Designing a minibinder against a bacterial DUF309 domain-containing protein

Target sequence: MVKRIFDDAAFRAGVKLFNHGDYFAAHEAWEELWLSASGDTRHFLQGLIQWAIALYHFQRGNLNGARKLFHSGDALLTPLAPAWQGVCVAALRQDMASFLAEVSHGGEHDPVANTPRHGESLRQKPMIRRAS

Starting minibinder, 89 residues: SLSVEELMEKLKKLIEEVFELVKKFKASKDPEEREKLKEKMKKVAGEIQKYLNALIATGADSEEVLEVIEKAELAVDQYQIVMALYGPN

Modelled complex:
Amino acid sequence: MVKRIFDDAAFRAGVKLFNHGDYFAAHEAWEELWLSASGDTRHFLQGLIQWAIALYHFQRGNLNGARKLFHSGDALLTPLAPAWQGVCVAALRQDMASFLAEVSHGGEHDPVANTPRHGESLRQKPMIRRAS
Amino acid sequence: SLSVEELMEKLKKLIEEVFELVKKFKASKDPEEREKLKEKMKKVAGEIQKYLNALIATGADSEEVLEVIEKAELAVDQYQIVMALYGPN
Repeated sequence: MVKRIFDDAAFRAGVKLFNHGDYFAAHEAWEELWLSASGDTRHFLQGLIQWAIALYHFQRGNLNGARKLFHSGDALLTPLAPAWQGVCVAALRQDMASFLAEVSHGGEHDPVANTPRHGESLRQKPMIRRAS
Repeated sequence: SLSVEELMEKLKKLIEEVFELVKKFKASKDPEEREKLKEKMKKVAGEIQKYLNALIATGADSEEVLEVIEKAELAVDQYQIVMALYGPN
């Protein structure tokens, strides 16, 4: 019986895939674990799966689909913030929100929107991080 | 209106059906078959949602009922994820 999510090899494999930008494979790695999970574990895995699919669609130019899945996954993961079973949920959420923000606000006719926050760019991919 | 027991029986059958349809869909390479399976999954997922809403509305909360509710939610969520990955571009 898995007591902590990082004890699960499929979870760790999915994290490696996600952090390397292989989002379709990340969702596949988590799917079986998700289908057998319940409670907060199920919601956590579903949120991560939806965010992986969001990033998969973002890579393919489907921005509307990506943002819908980000918001759907955010609803599942927000109750588990700032950290859940050793995962920094709040940090991942900030990465996702920054990554999916519209590019036009950073480079065009809106001077307030032209200043990158904390040196971030739309090309920094989100990372799943362990808490401490 | 259907009893808690009737709702549970209907949901259990529909949940099994949608999981089998997802399995067939993922295995299929025939575009015509895949479209027929998508339509059938849509119909079954819709029925699951209807009976799930009715079961929740009864207020029944035995361990068995809560397990069926969670499995029905999972079945609908799996359908939606399949459509998010494999639906219209």

The site on this DUF309 domain-containing protein was largely helical. It offered a hydrophobic patch at Trp34 and Leu35, charges at Glu31 and Arg42, and a second patch around Phe24, His27, Ile53 and Tyr56. The starting binder laid its third helix across these, while Lys26 on its first helix formed a salt bridge with target Glu31. All structures and binding effects were predicted by computer, not measured. Every replacement below was made in the binder, beginning with the starting design as the current lead.

Mutant 1 combined aspartate 77 to proline with leucine 85 to phenylalanine. Asp77 had formed a salt bridge with target Arg42 and a hydrogen bond with Gln46; Leu85 had rested on the target's Phe24 patch. The binder bearing both was predicted to stick far worse than the current lead. No reliable bound arrangement emerged. Proline disrupts helices and phenylalanine adds bulk, so either could have been responsible.

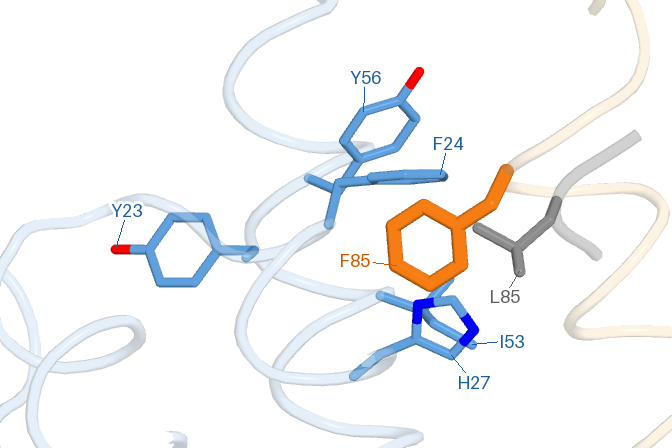
Leucine 85 to phenylalanine near target Phe24, His27, Ile53 and Tyr56, with the old side chain gray, the new one orange and target residues blue. Dashes in these pictures mark polar contacts in a single prediction; only those that persist from model to model count as bonds in the text.

Mutant 2 changed glutamate 70 to tyrosine. Glu70 had touched target Ser38, hydrogen-bonded to the Gly39 backbone and paired with Arg42. When binding was modelled, this mutant bound less strongly than the current lead. Tyr70 lay against target Arg42 and hydrogen-bonded to the Ala37 backbone, which probably did not repay the lost charge pairing.

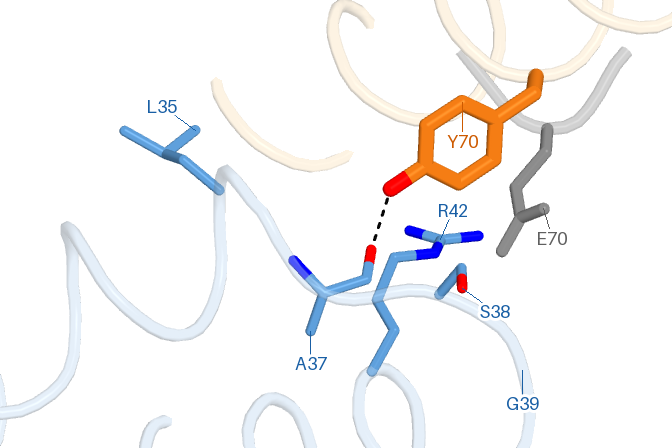
Glutamate 70 to tyrosine near target Ala37, Ser38, Gly39 and Arg42.

Mutant 3 joined glutamate 73 to histidine with alanine 84 to isoleucine. Glu73 had paired with target Arg42; Ala84 had touched target Leu69 and hydrogen-bonded through its backbone to His57. The computed verdict on binding was unfavorable. Ile84 kept both contacts, but His73 only grazed the arginine. The lost salt bridge was a plausible cause, though neither replacement was tested alone.

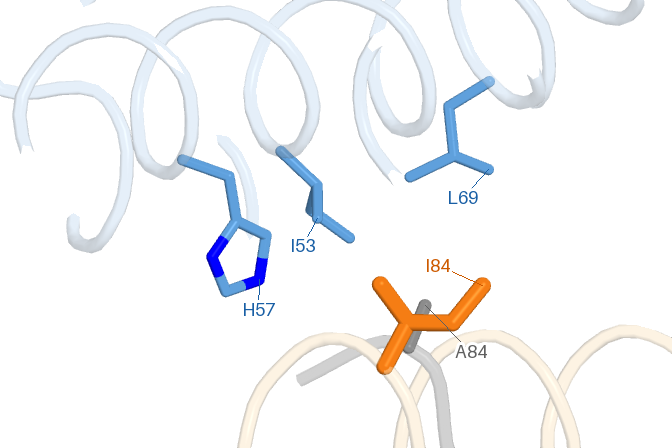
Alanine 84 to isoleucine near target Ile53, His57 and Leu69.

Mutant 4 carried glutamine 78 to methionine and alanine 84 to glycine. Gln78 had lain on target Trp34 and Leu35, and Ala84 against Leu69. The prediction was a probable large impairment, and the binder could not be placed with confidence. Glycine may have loosened the helix, but methionine's share was unknown.

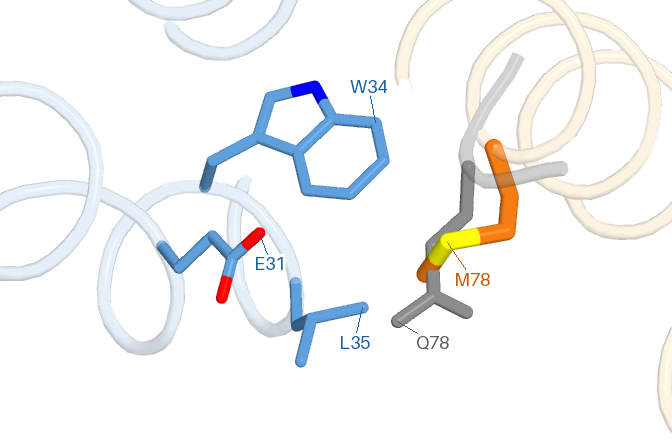
Glutamine 78 to methionine near target Glu31, Trp34 and Leu35.

Mutant 5 changed glutamine 78 to tyrosine, at the same position over target Trp34 and Leu35. Its affinity was estimated to be higher than the current lead's, and it became the new lead. Tyr78 kept both contacts and reached target Glu31. Binder Ile81 also gained target Ile49 and Gln50, and binder Tyr86 gained Phe24. The broad ring probably covered the hydrophobic patch better and helped seat the whole helix.

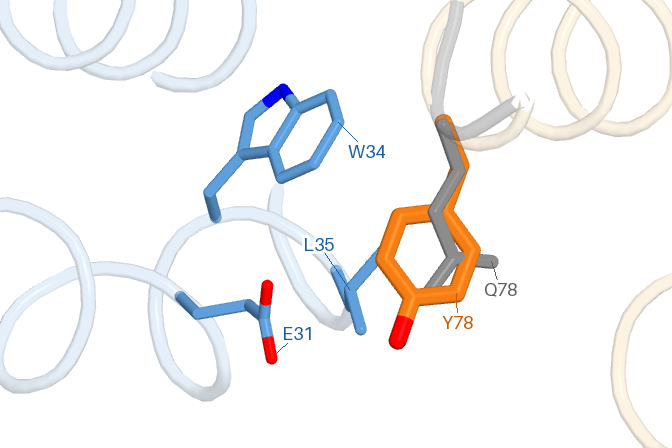
Glutamine 78 to tyrosine near target Glu31, Trp34 and Leu35.

Mutant 6 changed tyrosine 86 to valine, removing a ring that had touched target Phe24. This binder was predicted to bind about as strongly as the current lead, which was kept. Val86 made no lasting contact, and binder Leu85 lost target Tyr56, suggesting that these contacts contributed little.

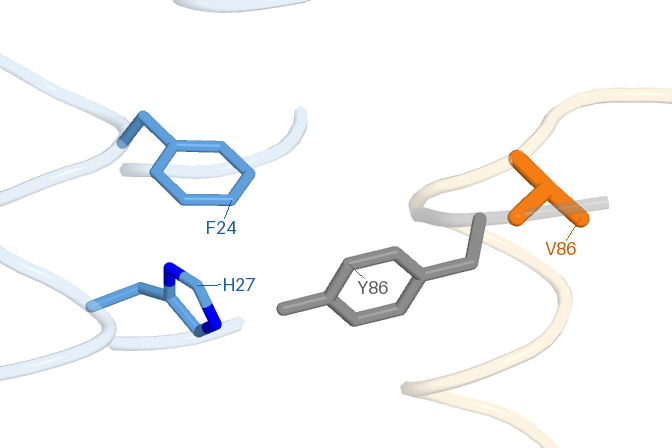
Tyrosine 86 to valine near target Phe24 and His27.

Mutant 7 paired glutamate 70 to leucine with tyrosine 78 to leucine. Glu70 had engaged target Ser38, Gly39 and Arg42, while Tyr78 had covered Glu31, Trp34 and Leu35. This binder was expected to stick far worse than the current lead. Leu70 lost steady contact, Leu78 retained only target Trp34, and binder Glu73 lost its salt bridge. Two neighboring anchors had apparently weakened together.

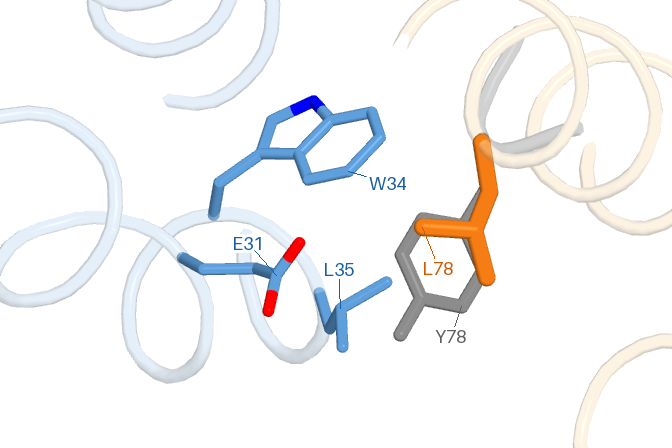
Tyrosine 78 to leucine near target Glu31, Trp34 and Leu35.

Mutant 8 combined aspartate 77 to tryptophan with tyrosine 78 to leucine. Asp77 had engaged target Arg42 and Gln46, and Tyr78 the Trp34 patch. In the model it bound far less strongly than the current lead, with no dependable pose. Crowding by tryptophan, the lost charge or the lost ring could each have contributed.

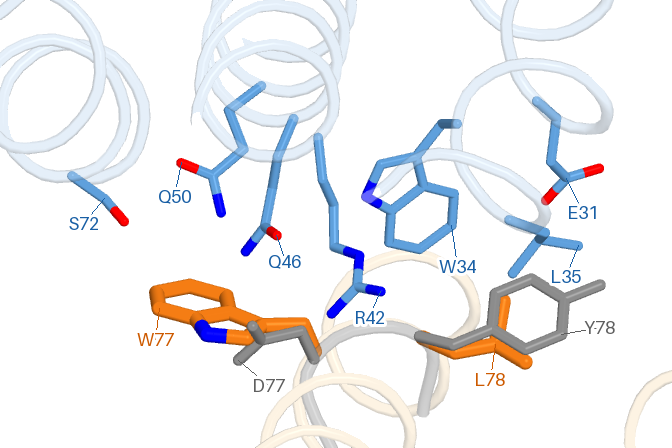
Aspartate 77 to tryptophan and tyrosine 78 to leucine near target Trp34, Leu35, Arg42 and Gln46.

Mutant 9 carried glutamate 73 to histidine and leucine 74 to glycine. Glu73 had paired with target Arg42, and Leu74 had nestled against Trp34, Leu35 and Arg42. The predicted effect was strongly unfavorable. His73 made no stable contact, Gly74 scarcely reached the arginine, and binder Glu70 and Asp77 lost their salt bridges too. Leucine may have both filled the patch and held the arginine near those acids.

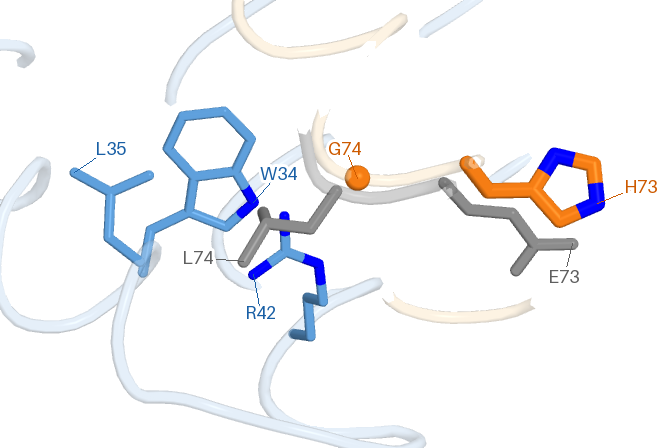
Leucine 74 to glycine and glutamate 73 to histidine near target Trp34, Leu35 and Arg42.

Mutant 10 joined lysine 50 to phenylalanine with glutamate 70 to aspartate. Lys50, on the second helix, had made no steady target contact; Glu70 had engaged target Ser38, Gly39 and Arg42. The prediction was a probable improvement, and both replacements were carried forward. Phe50 stayed off the interface, and Asp70 kept only the salt bridge. Binder Phe19 gained target Leu35, while binder Glu73 and Asp77 lost their bridges to Arg42. One acid apparently sufficed there, but the contacts did not clearly explain the gain.

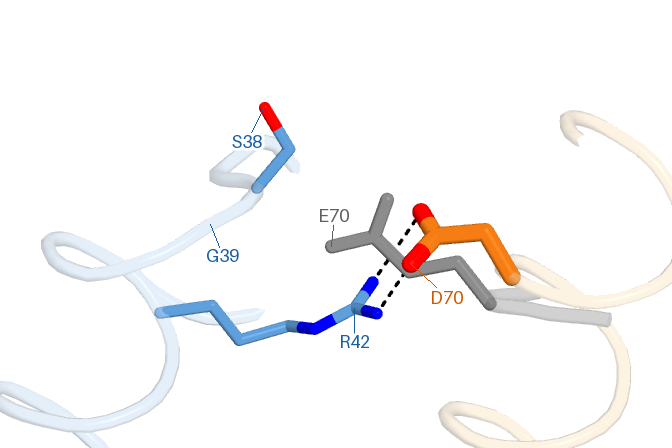
Glutamate 70 to aspartate near target Ser38, Gly39 and Arg42.

Mutant 11 paired tyrosine 78 to valine with asparagine 89 to threonine. Tyr78 had spanned target Glu31, Trp34 and Leu35, and Asn89 had hydrogen-bonded to His57. Estimated affinity was far below the current lead's. Val78 reached only target Trp34, Thr89 lost its bond, and binder Phe19 and Leu74 both left Leu35. Valine was probably too short and poorly suited to a helix, though threonine may have shared the blame.

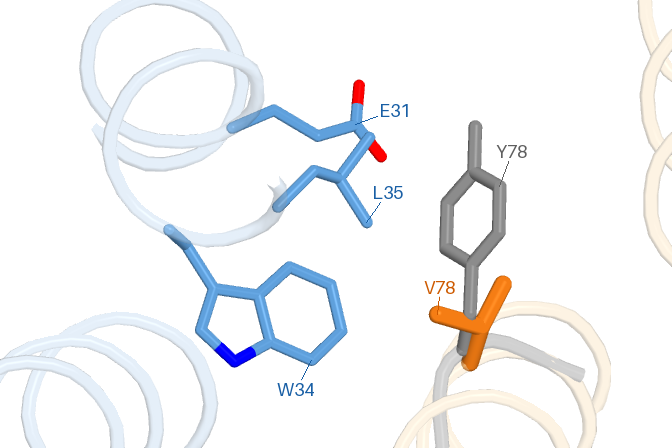
Tyrosine 78 to valine near target Glu31, Trp34 and Leu35.

Mutant 12 combined glutamate 16 to alanine, phenylalanine 25 to leucine, leucine 85 to alanine and glycine 87 to alanine. Only Leu85 had made steady contacts, with target Phe24, His27, Ile53 and Tyr56. This binder was predicted to bind more strongly than the current lead, and all four replacements were retained. Ala16 and Leu25 remained off the interface, Ala85 touched only target Ile53, and Ala87 brushed His57 and Arg60. Binder Tyr78 gained a hydrogen bond to target Glu31. Less bulk at 85 may have let the helix settle, but no replacement could be credited alone.

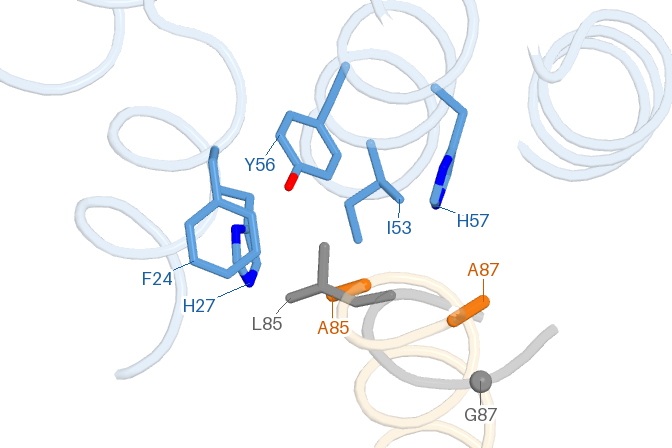
Leucine 85 to alanine and glycine 87 to alanine near target Phe24, His27, Ile53 and His57.

Mutant 13 carried lysine 26 to histidine and aspartate 77 to glutamate. Lys26 had paired with target Glu31, and Asp77 had rested on Gln46. The binder bearing these was predicted to stick far worse than the current lead. His26 offered only a hydrogen bond, and Glu77 just skimmed target Trp34 and Gln46. Histidine's mostly neutral ring and glutamate's extra length were both plausible costs.

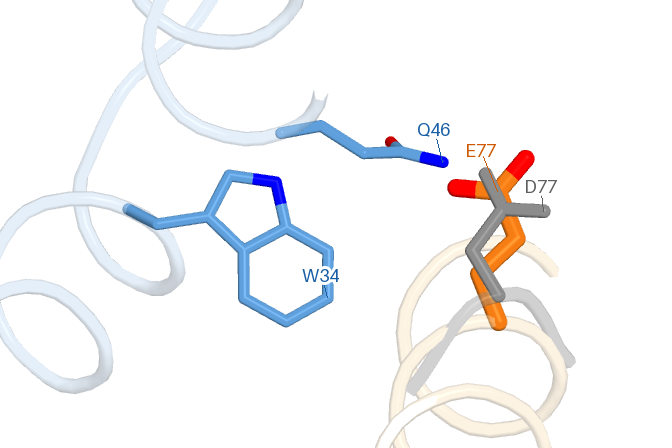
Aspartate 77 to glutamate near target Trp34 and Gln46.

Mutant 14 combined lysine 12 to arginine, valine 18 to histidine, phenylalanine 19 to leucine and tyrosine 78 to leucine. The first two positions had lacked steady contacts; Phe19 had touched target Leu35, and Tyr78 had covered the Trp34 patch and bonded to Glu31. Modelled binding was far weaker than the current lead's. Leu19 lost contact, and Leu78 kept the patch but lost Glu31. Losing both rings probably mattered, and His18 might also have disturbed the fold.

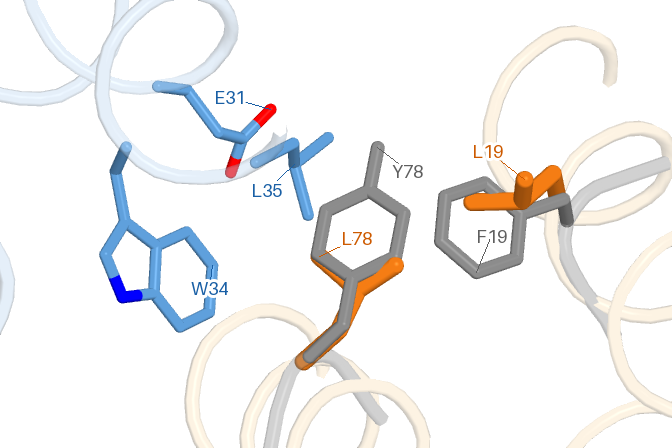
Tyrosine 78 to leucine and phenylalanine 19 to leucine near target Glu31, Trp34 and Leu35.

Mutant 15 changed proline 88 to glutamate, in the tail, where Pro88 had grazed target Arg60. The computed effect was neutral, and the lead stood. Glu88 also only grazed the arginine, so a nearby opposite charge did not guarantee a salt bridge.

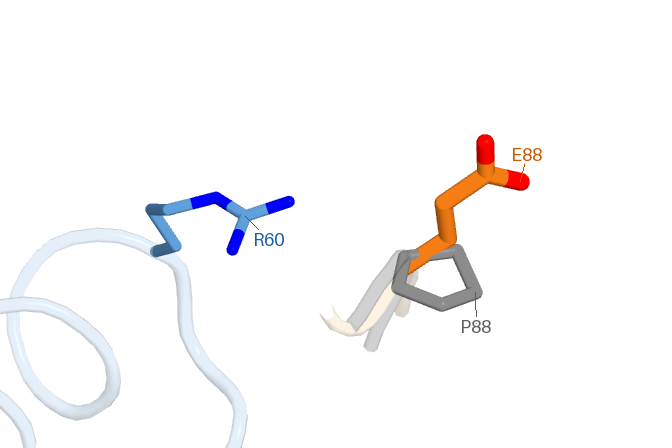
Proline 88 to glutamate near target Arg60.

Mutant 16 combined leucine 74 to valine, isoleucine 81 to tyrosine, alanine 84 to valine and alanine 85 to phenylalanine. On the target, Leu74 had touched Trp34, Leu35 and Arg42; Ile81 had touched Trp34, Gln46, Ile49 and Gln50; and the alanines had met His57, Leu69 and Ile53. The prediction was a probable severe impairment, without a trustworthy pose. Three larger side chains may have overfilled the interface.

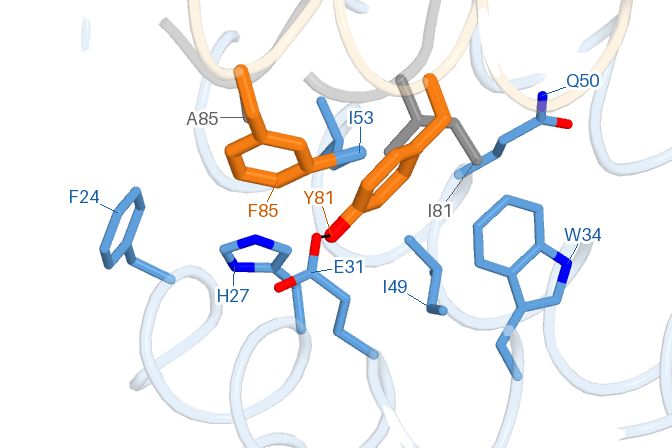
Isoleucine 81 to tyrosine and alanine 85 to phenylalanine near target Phe24, Trp34, Ile49 and Ile53.

Mutant 17 changed alanine 85 to isoleucine. Ala85 had touched only target Ile53. Affinity was estimated to be lower than the current lead's. Ile85 added target Phe24 and His27, while binder Tyr86 lost Phe24. Extra contacts did not mean better predicted binding, perhaps because the branched side chain fitted awkwardly.

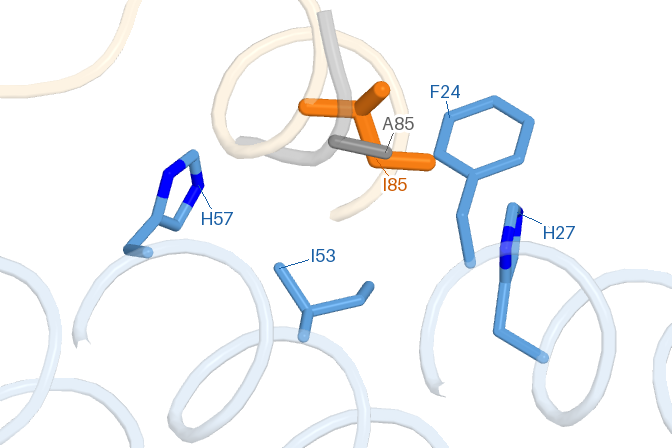
Alanine 85 to isoleucine near target Phe24, His27 and Ile53.

Mutant 18 changed alanine 87 to aspartate. Ala87 had brushed target His57 and Arg60. This binder was expected to bind about as strongly as the current lead, which was kept. Asp87 made the same glancing contacts, suggesting a tolerant edge position.

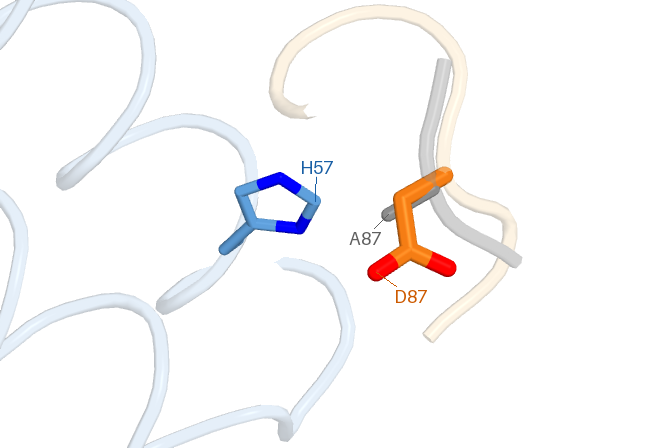
Alanine 87 to aspartate near target His57.

The best design overall was mutant 12, which incorporated mutants 5 and 10. It had a confidently modelled interface and was predicted to bind far better than the start.

Final sequence: SLSVEELMEKLKKLIAEVFELVKKLKASKDPEEREKLKEKMKKVAGEIQFYLNALIATGADSEEVLEVIDKAELAVDYYQIVMAAYAPN

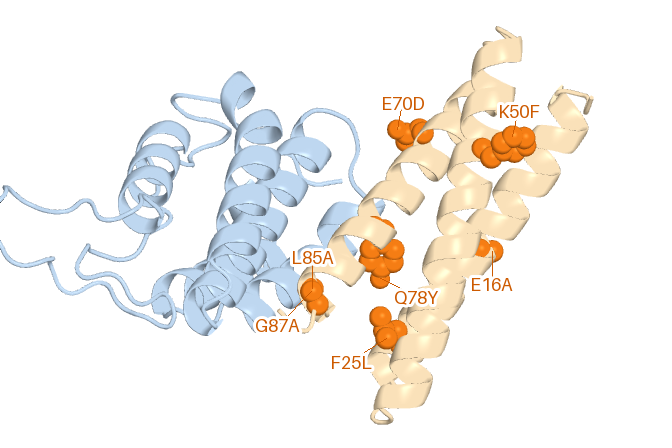
The final complex, with the target pale blue, the binder pale orange and side chains differing from the start as orange spheres.

The predictions favored a binder that covered target Trp34 and Leu35 with Tyr78, Leu74, Ile81 and Phe19. Tyrosine at 78 was the best-supported choice, its ring covering the patch and its hydroxyl suited to target Glu31. They also favored an acid at binder position 70 for target Arg42, lysine at 26 for Glu31, and aspartate at 77 beside Gln46, although the last two were only replaced in combinations. Alanines suited binder positions 84 and 85, while 86 to 88 tolerated the replacements tried singly. The changes to avoid, by these predictions, were smaller side chains at 74 or 78, loss of the charge at 70, added bulk at 85, and proline or glycine within the binding helix.